# Nanobody variants against Fe-S oxidoreductase

Target, Fe-S oxidoreductase (possibly one domain of it): MLSMKVIYNNIIPFPGFKAINMFGVLFVRKGCTMRETDINHEMIHTAQMKEMGYVLYYVWYLVEWLIKLAMLRDCHKAYRAVSFEREAYTYEPNLIYLDLRNKYAWREYIVKSKILKK

Starting design, a nanobody numbered sequentially along the chain: QVQLQESGGGLVQAGGSLKLSCTASGLVSRLNSMGWFRQIARKKREFVASINLRDGGINYLDSVKGRFIISRDDAKNTLYLQMNSLKPEDTAVYYCAATRLIIDVYNPEGWIYWGQGTQVTVSS

Structure prediction before any mutation:
């Protein structure tokens, strides 16, 4: 994976949010700072999107989030439990992870683990 | 992850020349772009020049175009800024910057790595 395109703007995401990854393009609110780990986190999501053809990533994300929401009954806990997010949070500190990442690595995170809950 | 060290600043008379250098170390293989910004006291950092390390694309601030030349030695991971025909208004602290992102290079946002800066003073 070469480089992520980032657009600093005052339109998206909504105020109160720092950044949103739209089809591998990261939109960041002006004045917000992206740390190395934040960037790596979003690059992991872009890798997930690319291998799933983008549309399937979003469909799977929504379905999995809804299932996890029904199980956990908390929006934020459901978000953290989504397999894509679990992979990204696990590896965001590892800046060389994307060089070593196997395709569809997020599948290892579909099933609940002992670290899923806060 | 990337450290940038500038050198080559100093005092020069108007019309003179200076060559700035910036050596990058660390995880430099991930960089997408390098460039130079400058800051006059109490003002925002101003874009000066950039080079895209992937495709070689170069950008300049309009006021320095034709006078400043950005270049890179890939083997040494060193970025240069040849500053010719210097004017007193070019007096500033010059910063080397680098990013692994594809960004609007004219804005300092998105430039992740910064050097400590080197003073360039152009006297009348």
């Amino acid at each position: 994976m070469l480089s992520m395109k980032v657009i600093y703007n005052n339109i998206i995401p909504f105020p109160g949010f720092k950044a949103i990854n739209m089809f591998g393009v990261l939109f960041v609110r002006k004045g917000c700072t992206m740390r190395e780990t934040d960037i790596n986190h979003e690059m992991i999501h872009t890798a997930q999107m690319k291998e799933m053809g983008y549309v399937l990533y979003y469909v799977w994300y929504l379905v999995e989030w809804l299932i996890k929401l029904a199980m956990l009954r908390d929006c934020h806990k459901a978000y953290r439990a989504v397999s894509f997010e679990r992979e990204a949070y696990t590896y965001e500190p590892n800046l060389i992870y994307l060089d070593l990442r196997n395709k569809y690595a997020w599948r290892e995170y579909i099933v609940k683990s002992k670290i899923l809950k806060k | 992850q990337v450290q940038l060290q500038e050198s080559g600043g100093g005092l020069v008379q108007a019309g003179g020349s200076l060559k700035l250098s910036c050596t990058a170390s660390g995880l430099v293989s991930r960089l997408n772009s390098m460039g130079w910004f400058r800051q006059i006291a109490r003002k925002k950092r101003e874009f000066v020049a950039s080079i895209n390390l992937r495709d070689g694309g170069i950008n300049y601030l309009d006021s320095v175009k034709g006078r400043f030349i950005i270049s890179r030695d890939d083997a040494k991971n060193t970025l240069y800024l040849q500053m010719n025909s210097l004017k007193p208004e070019d007096t500033a602290v010059y910063y080397c910057a680098a990013t692994r992102l594809i960004i609007d290079v004219y804005n300092p946002e998105g430039w992740i790595y910064w050097g400590q800066g080197t003073q360039v003073t152009v006297s009348s």

All structures and binding outcomes on this page are computed, not measured.

## 1. R30I

R30 sits in CDR1 of the binder, where it forms a salt bridge with the target's D99. The substitution replaces this charged side chain with a branched, nonpolar one.

With the starting design as the baseline, R30I is predicted to raise affinity for the target, and it becomes the best design so far. I30 now rests against the target's M1 and L95. Nearby, the binder's L27 also reaches L95 and R54 reaches M1, while R100 trades its salt bridge with E36 for a hydrogen bond to N40. The likely reason is that a nonpolar side chain suits M1 and L95 well enough to outweigh the lost charge pair.

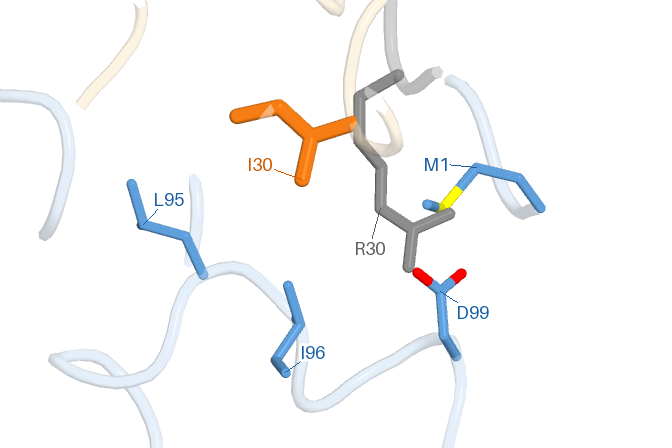
Close-up of R30I, with the old side chain in gray, the new one in orange and the target's M1, L95, I96 and D99 in blue. Here and below, any dashes link polar atoms that lie close in one sampled model; some don't hold up in repeat predictions, and the text doesn't count them.

## 2. I30S

The same CDR1 position changes again, this time from isoleucine, which touches the target's M1 and L95, to small, polar serine.

In comparison to the best design so far, the binder carrying I30S shows a predicted loss of affinity, so I30 stays. S30 makes no lasting contact with the target, and the binder's R54 and R100 lose their contacts with M1, N40 and M43. Serine is probably too small and too polar to replace isoleucine beside M1 and L95.

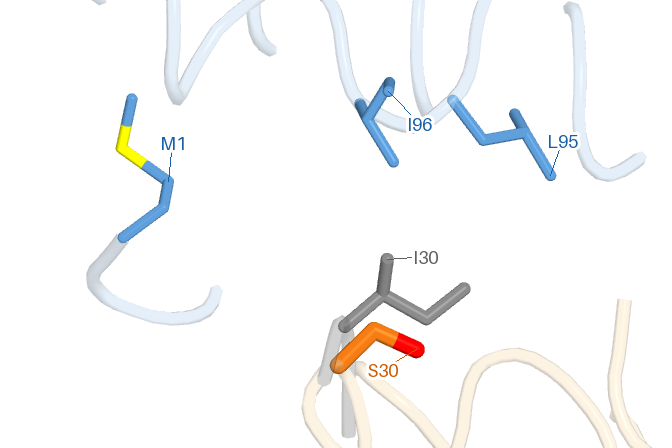
Close-up of I30S with the target's M1, L95 and I96.

## 3. L27H

L27, also in CDR1, lies against the target's L95. Histidine is larger, more polar and aromatic.

It is L27H that is being evaluated here, and the resulting binder is predicted to be about as tight as the best design so far, which is kept unchanged. H27 leaves L95 and settles against neighboring I96 instead. One contact replaces another, which may be why the prediction hardly moves.

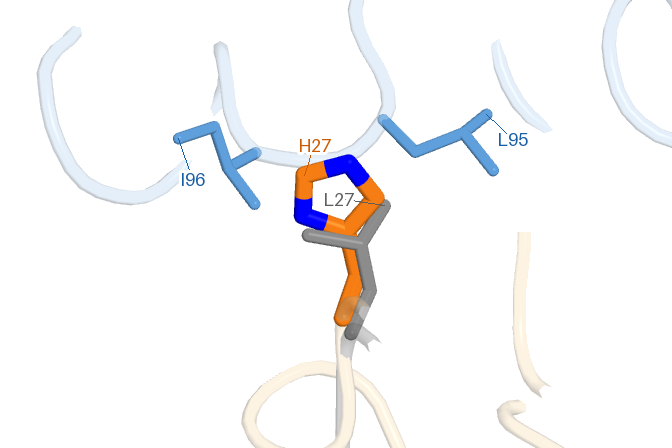
Close-up of L27H with the target's L95 and I96.

## 4. R100T and Y113F

This variant carries two CDR3 substitutions. R100 hydrogen-bonds to the target's N40 and lies against M43; Y113 hydrogen-bonds to E36 and rests against it. Threonine is shorter than arginine and uncharged, and phenylalanine is tyrosine without its hydroxyl.

In our computational screen, the pair is predicted to weaken binding by a large margin, and neither substitution is carried forward. The model gives no reliable placement for the variant, so there are no new contacts to read. Both changes remove hydrogen-bonding ability, a plausible cause, but this variant cannot say which one matters more.

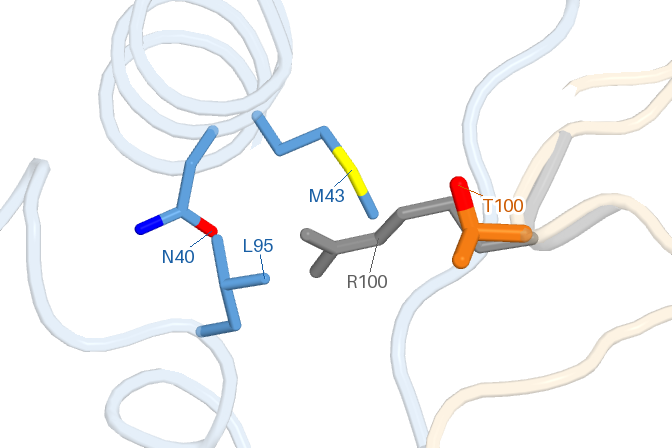
Close-up of R100T, laid onto the earlier design's pose, with the target's N40, M43 and L95.

## 5. Y113I

Y113 is now tested alone. Its contacts are all with the target's E36: a hydrogen bond and side-chain packing. Isoleucine keeps some bulk but has no polar group.

With the best design so far as the baseline, Y113I is predicted to lower affinity for the target, and Y113 is retained. I113 only grazes E36. A nonpolar side chain cannot hydrogen-bond to the glutamate, which probably accounts for the loss.

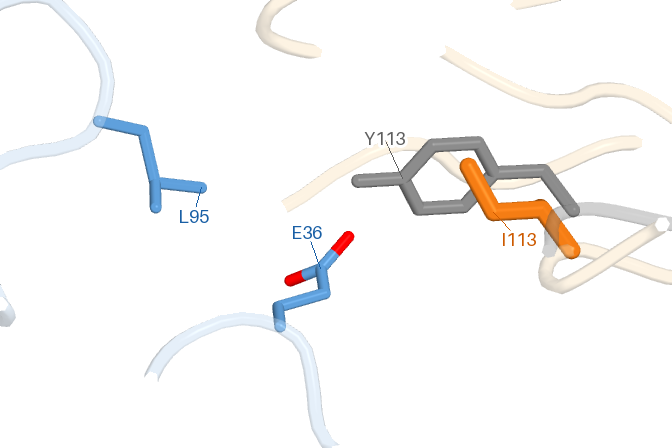
Close-up of Y113I with the target's E36 and L95.

## 6. Y113G

Glycine at the same position removes the side chain that meets E36 altogether.

Compared with the best design so far, the binder carrying Y113G shows a predicted loss of affinity, and the substitution is dropped. G113 has no stable contact with the target. With no side chain, it can offer E36 neither the packing nor the hydrogen bond of tyrosine.

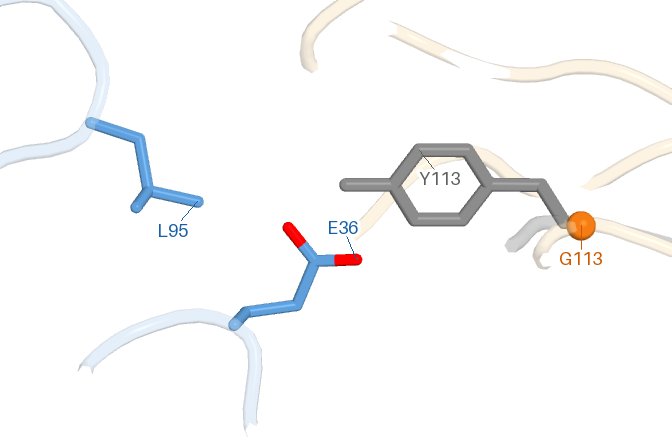
Close-up of Y113G with the target's E36 and L95.

## 7. Y113K

Lysine puts a positive charge where Y113 meets the negatively charged E36 of the target.

The substitution being evaluated is Y113K, and the resulting binder is predicted to be looser than the best design so far, which stands. K113 makes only slight contact with E36. In CDR1, L27 gains contact with the target's I96 while I30 loses L95. Opposite charge alone apparently does not make up for the tyrosine's lost contacts.

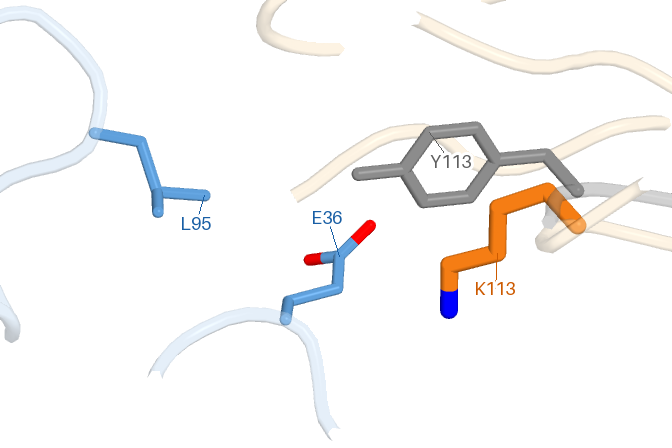
Close-up of Y113K with the target's E36 and L95.

## 8. I112R

I112, next to Y113 in CDR3, makes only light contact with the target's E36 and I39. Arginine is longer and positively charged.

In our computational screen, I112R is predicted to weaken binding severely, and I112 remains. No trustworthy pose comes out of the modelling, so the contacts do not explain the result. One possibility is that a charged side chain is a poor match for nonpolar I39.

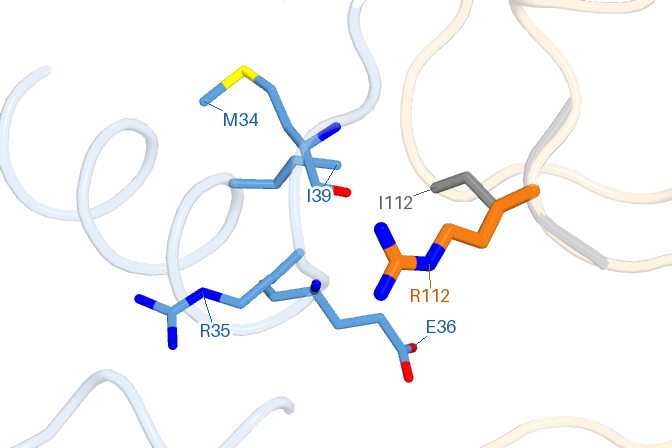
Close-up of I112R, laid onto the earlier design's pose, with the target's M34, R35, E36 and I39.

## 9. L101V

L101 is a CDR3 residue lying against the target's V6 and I39. Valine is also nonpolar but slightly smaller.

Against the best design so far, L101V is predicted to raise affinity for the target by a large margin, and it is carried forward as the new best. V101 keeps V6 but gives up I39. The side chain of R100 gains a hydrogen bond to the backbone of L95, while N32 loses its hydrogen bond to S3 and I102 its contact with M4. The smaller side chain may simply fit better here, though the contacts do not fully explain so large a gain.

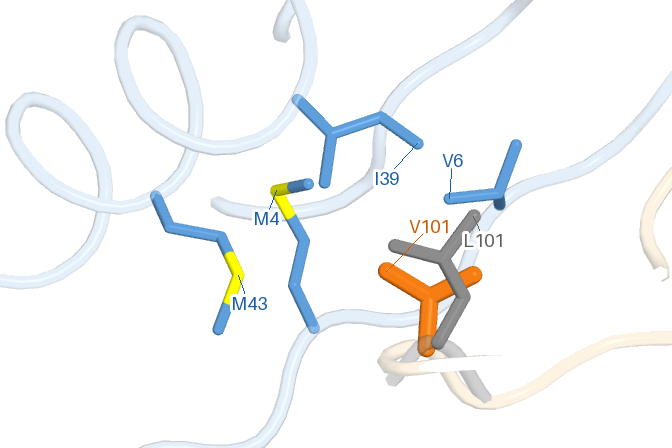
Close-up of L101V with the target's M4, V6, I39 and M43.

## 10. I102T and G110M

Two CDR3 positions change together. I102 lies against the target's S3 and K5, and its backbone hydrogen-bonds to the backbones of M4 and V6. G110 only brushes Y8. Threonine is smaller and more polar than isoleucine, and methionine adds a long side chain where glycine has none.

Compared with the best design so far, the binder carrying both shows a large predicted loss of affinity, and neither is kept. The predicted pose is too uncertain to interpret. Either the polar threonine or the added bulk at 110 could be responsible.

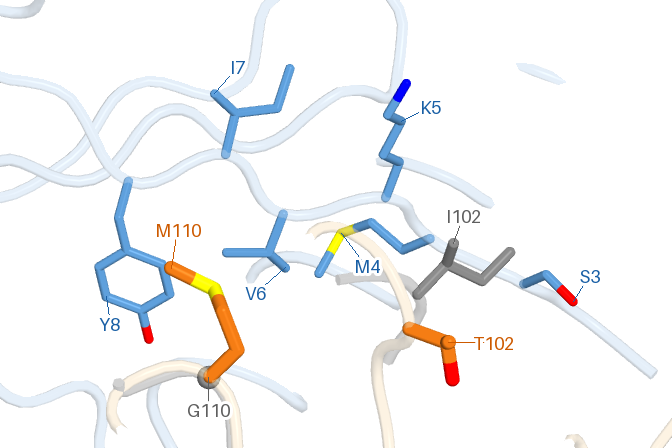
Close-up of I102T and G110M, laid onto the earlier design's pose, with the target's S3, M4, K5, V6, I7 and Y8.

## 11. N32Y and I112F

This variant joins a CDR1 substitution to one in CDR3. N32 has only marginal contact with the target's S3, and I112 rests against I39. Both new residues are aromatic and larger.

It is this pair that is being evaluated, and the resulting binder is predicted to be tighter than the best design so far. Both substitutions are carried forward. Y32 still touches S3 only lightly, whereas F112 leaves I39 and covers M34, R35 and E36. I102 also regains M4. The broader contact of the larger F112 is a likely contributor, but the two substitutions are not separated.

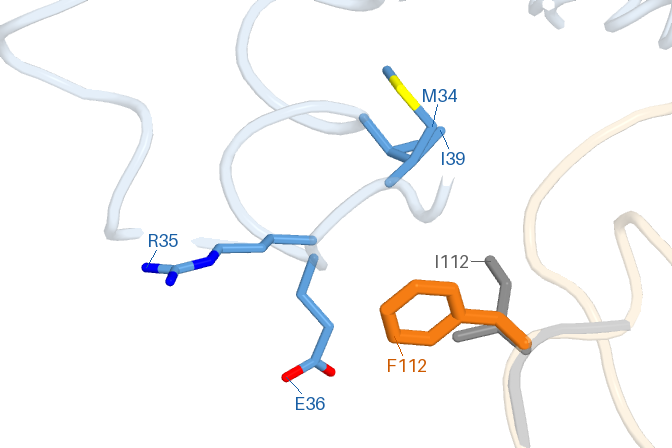
Close-up of I112F with the target's M34, R35, E36 and I39.

## 12. E109Q

E109, in CDR3, lies against the target's Y8 and K30, and its side chain hydrogen-bonds to the backbone of G31. Glutamine has nearly the same shape but no charge.

In our computational screen, E109Q is predicted to weaken binding, and E109 stays. Q109 keeps Y8, loses K30 and hydrogen-bonds to the backbone of C32 instead of G31. The missing negative charge, which would suit the positive K30, is the probable reason.

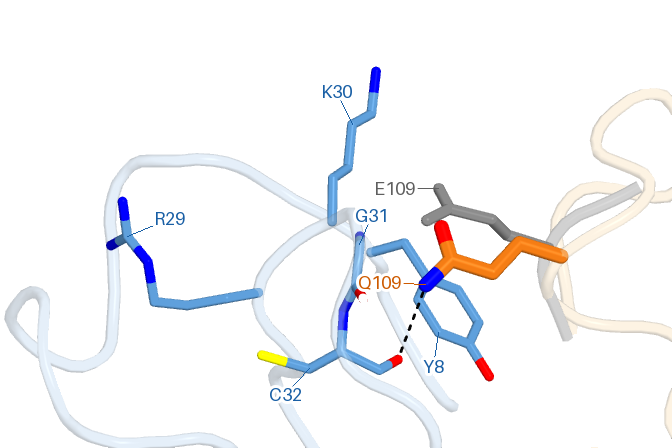
Close-up of E109Q with the target's Y8, R29, K30, G31 and C32.

## 13. V101Y

V101 touches the target's V6. Tyrosine is much larger, with an aromatic ring and a hydroxyl.

With the best design so far as the baseline, V101Y is predicted to lower affinity drastically, and V101 is retained. Y101 actually touches more of the target: V6, I39 and M43. Elsewhere, however, L27 loses L95 and F112 loses M34. The tyrosine may be too bulky for this spot, displacing its neighbors, although the contact changes alone do not account for so large a drop.

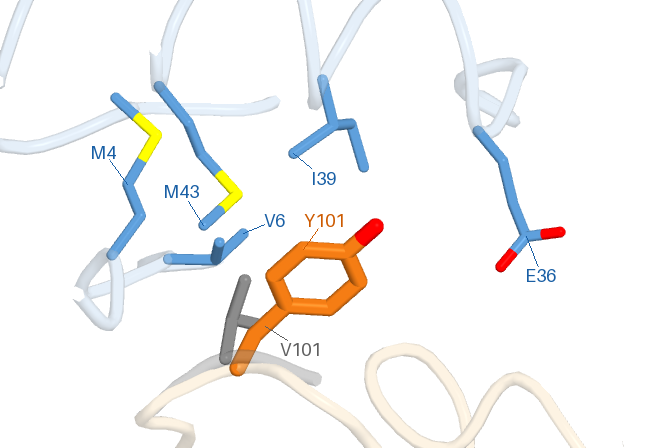
Close-up of V101Y with the target's M4, V6, E36, I39 and M43.

## 14. R100N

R100 hydrogen-bonds to the target's N40 and to the backbone of L95, and lies against M43. Asparagine is polar too, but shorter and uncharged.

Compared with the best design so far, the binder carrying R100N shows a large predicted loss of affinity, so R100 remains. N100 has only faint contact with S3, I39 and M43, and both hydrogen bonds are gone. Asparagine is probably too short to replace them.

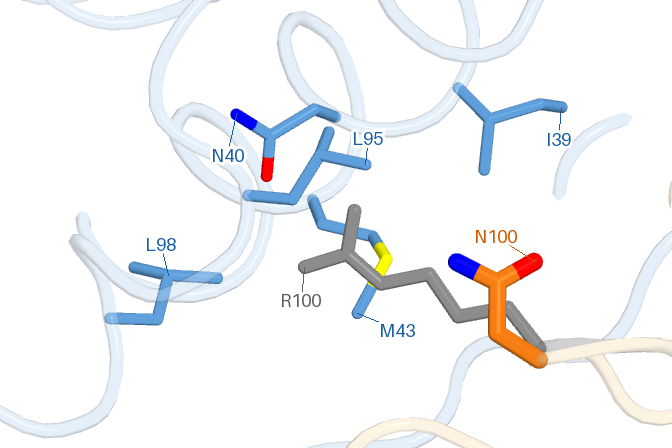
Close-up of R100N with the target's I39, N40, M43, L95 and L98.

## 15. I102T

I102T now appears without a change at G110. I102 lies against the target's S3, M4 and K5, with backbone hydrogen bonds to M4 and V6.

The substitution being evaluated is I102T alone, and the resulting binder is predicted to be far looser than the best design so far, which is unchanged. T102 keeps the backbone hydrogen bonds and K5, and gains a hydrogen bond to S3, but no longer lies against M4. The loss of nonpolar bulk beside M4 is the likeliest cause.

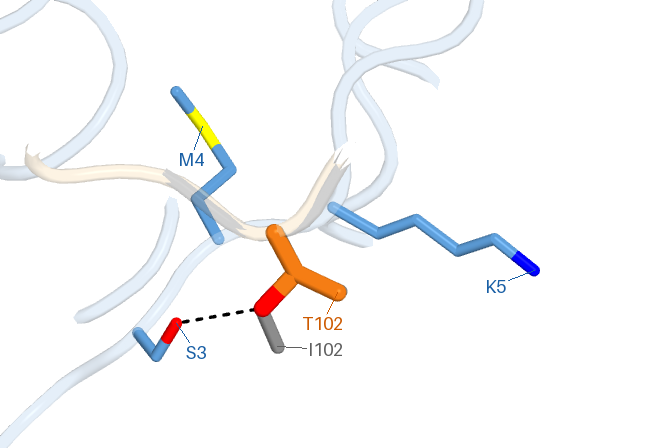
Close-up of I102T with the target's S3, M4 and K5.

## 16. E109M and G110Y

Two adjacent CDR3 residues change. E109 contacts the target's Y8 and K30 and hydrogen-bonds to the backbone of G31; G110 makes slight contact with Y8. Methionine removes the negative charge, and tyrosine adds a large ring.

In our computational screen, the pair is predicted to weaken binding greatly, and both substitutions are discarded. The variant cannot be placed with any certainty. Lost charge and added bulk are both plausible causes, and nothing here separates them.

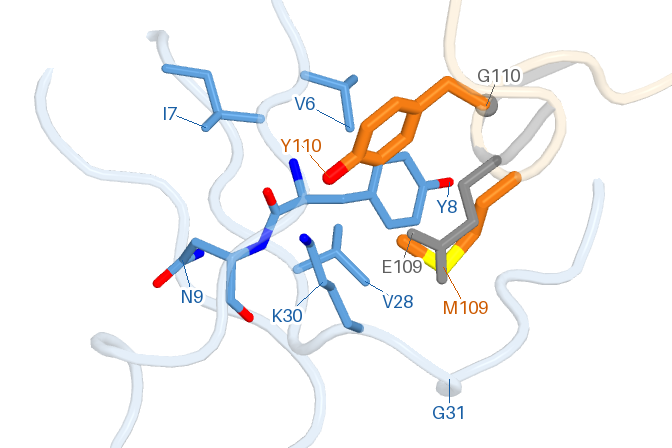
Close-up of E109M and G110Y, laid onto the earlier design's pose, with the target's V6, I7, Y8, N9, V28, K30 and G31.

## 17. I30W and F112N

I30 rests against the target's L95, and F112 covers M34, R35 and E36. Tryptophan enlarges the first side chain, while asparagine shrinks the second and makes it polar.

Against the best design so far, the pair is predicted to lower affinity sharply, and neither is carried forward. W30 gains contacts, touching L95, I96 and D99 and hydrogen-bonding to D99. N112 barely meets M34 and I39, and R100 loses its hydrogen bond to the backbone of L95. The lost aromatic contact at 112 may outweigh the gains at 30, but the effects are not isolated.

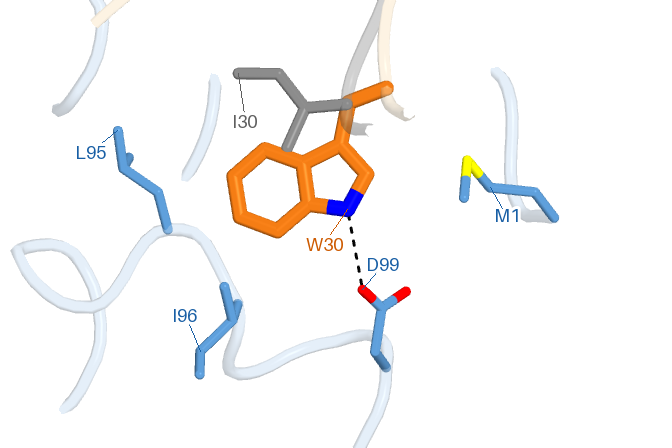
Close-up of I30W with the target's M1, L95, I96 and D99.

## Final design

The overall best is the variant from section 11, which carries R30I, N32Y, L101V and I112F. It is predicted to bind far better than the starting design.

Final design: QVQLQESGGGLVQAGGSLKLSCTASGLVSILYSMGWFRQIARKKREFVASINLRDGGINYLDSVKGRFIISRDDAKNTLYLQMNSLKPEDTAVYYCAATRVIIDVYNPEGWFYWGQGTQVTVSS

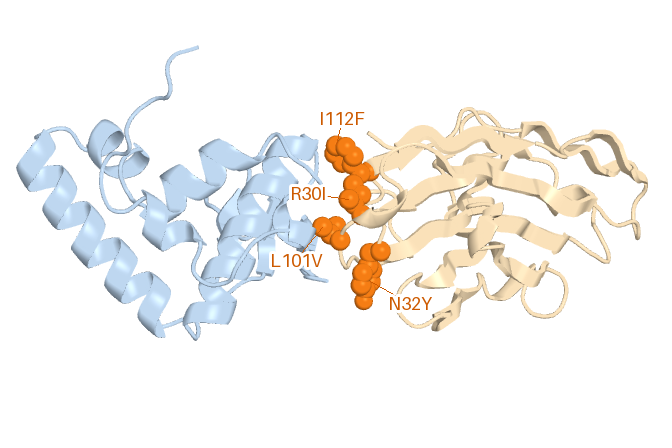
The whole final complex, with the target in pale blue, the binder in pale orange and the side chains that differ from the start as orange spheres.

## What this target wants from a binder

The predictions favor a CDR3 that combines nonpolar side chains with a few well-placed polar ones. Position 102 needs nonpolar bulk beside the target's S3, M4 and K5; threonine fails there even with its backbone hydrogen bonds intact. Position 101 favors compact valine against V6, over leucine and especially tyrosine. Position 100 calls for arginine, whose reach to N40 and L95 asparagine cannot match. Position 113 favors tyrosine against E36, over isoleucine, glycine or lysine; phenylalanine was tried only alongside R100T. Position 109 favors glutamate near K30 and G31.

Position 112 appears to suit phenylalanine against M34, R35 and E36, though it arrived together with N32Y. Arginine there is strongly disfavored, and asparagine is doubtful, having been tried only with I30W. In CDR1, position 30 favors isoleucine near M1 and L95 over arginine or serine, with tryptophan unresolved, while position 27 accepts leucine or histidine about equally.

The predictions advise against shortening or neutralizing R100, trimming I102, or crowding position 101. Bulk at G110 is also a risk, though it was only ever tested alongside another change.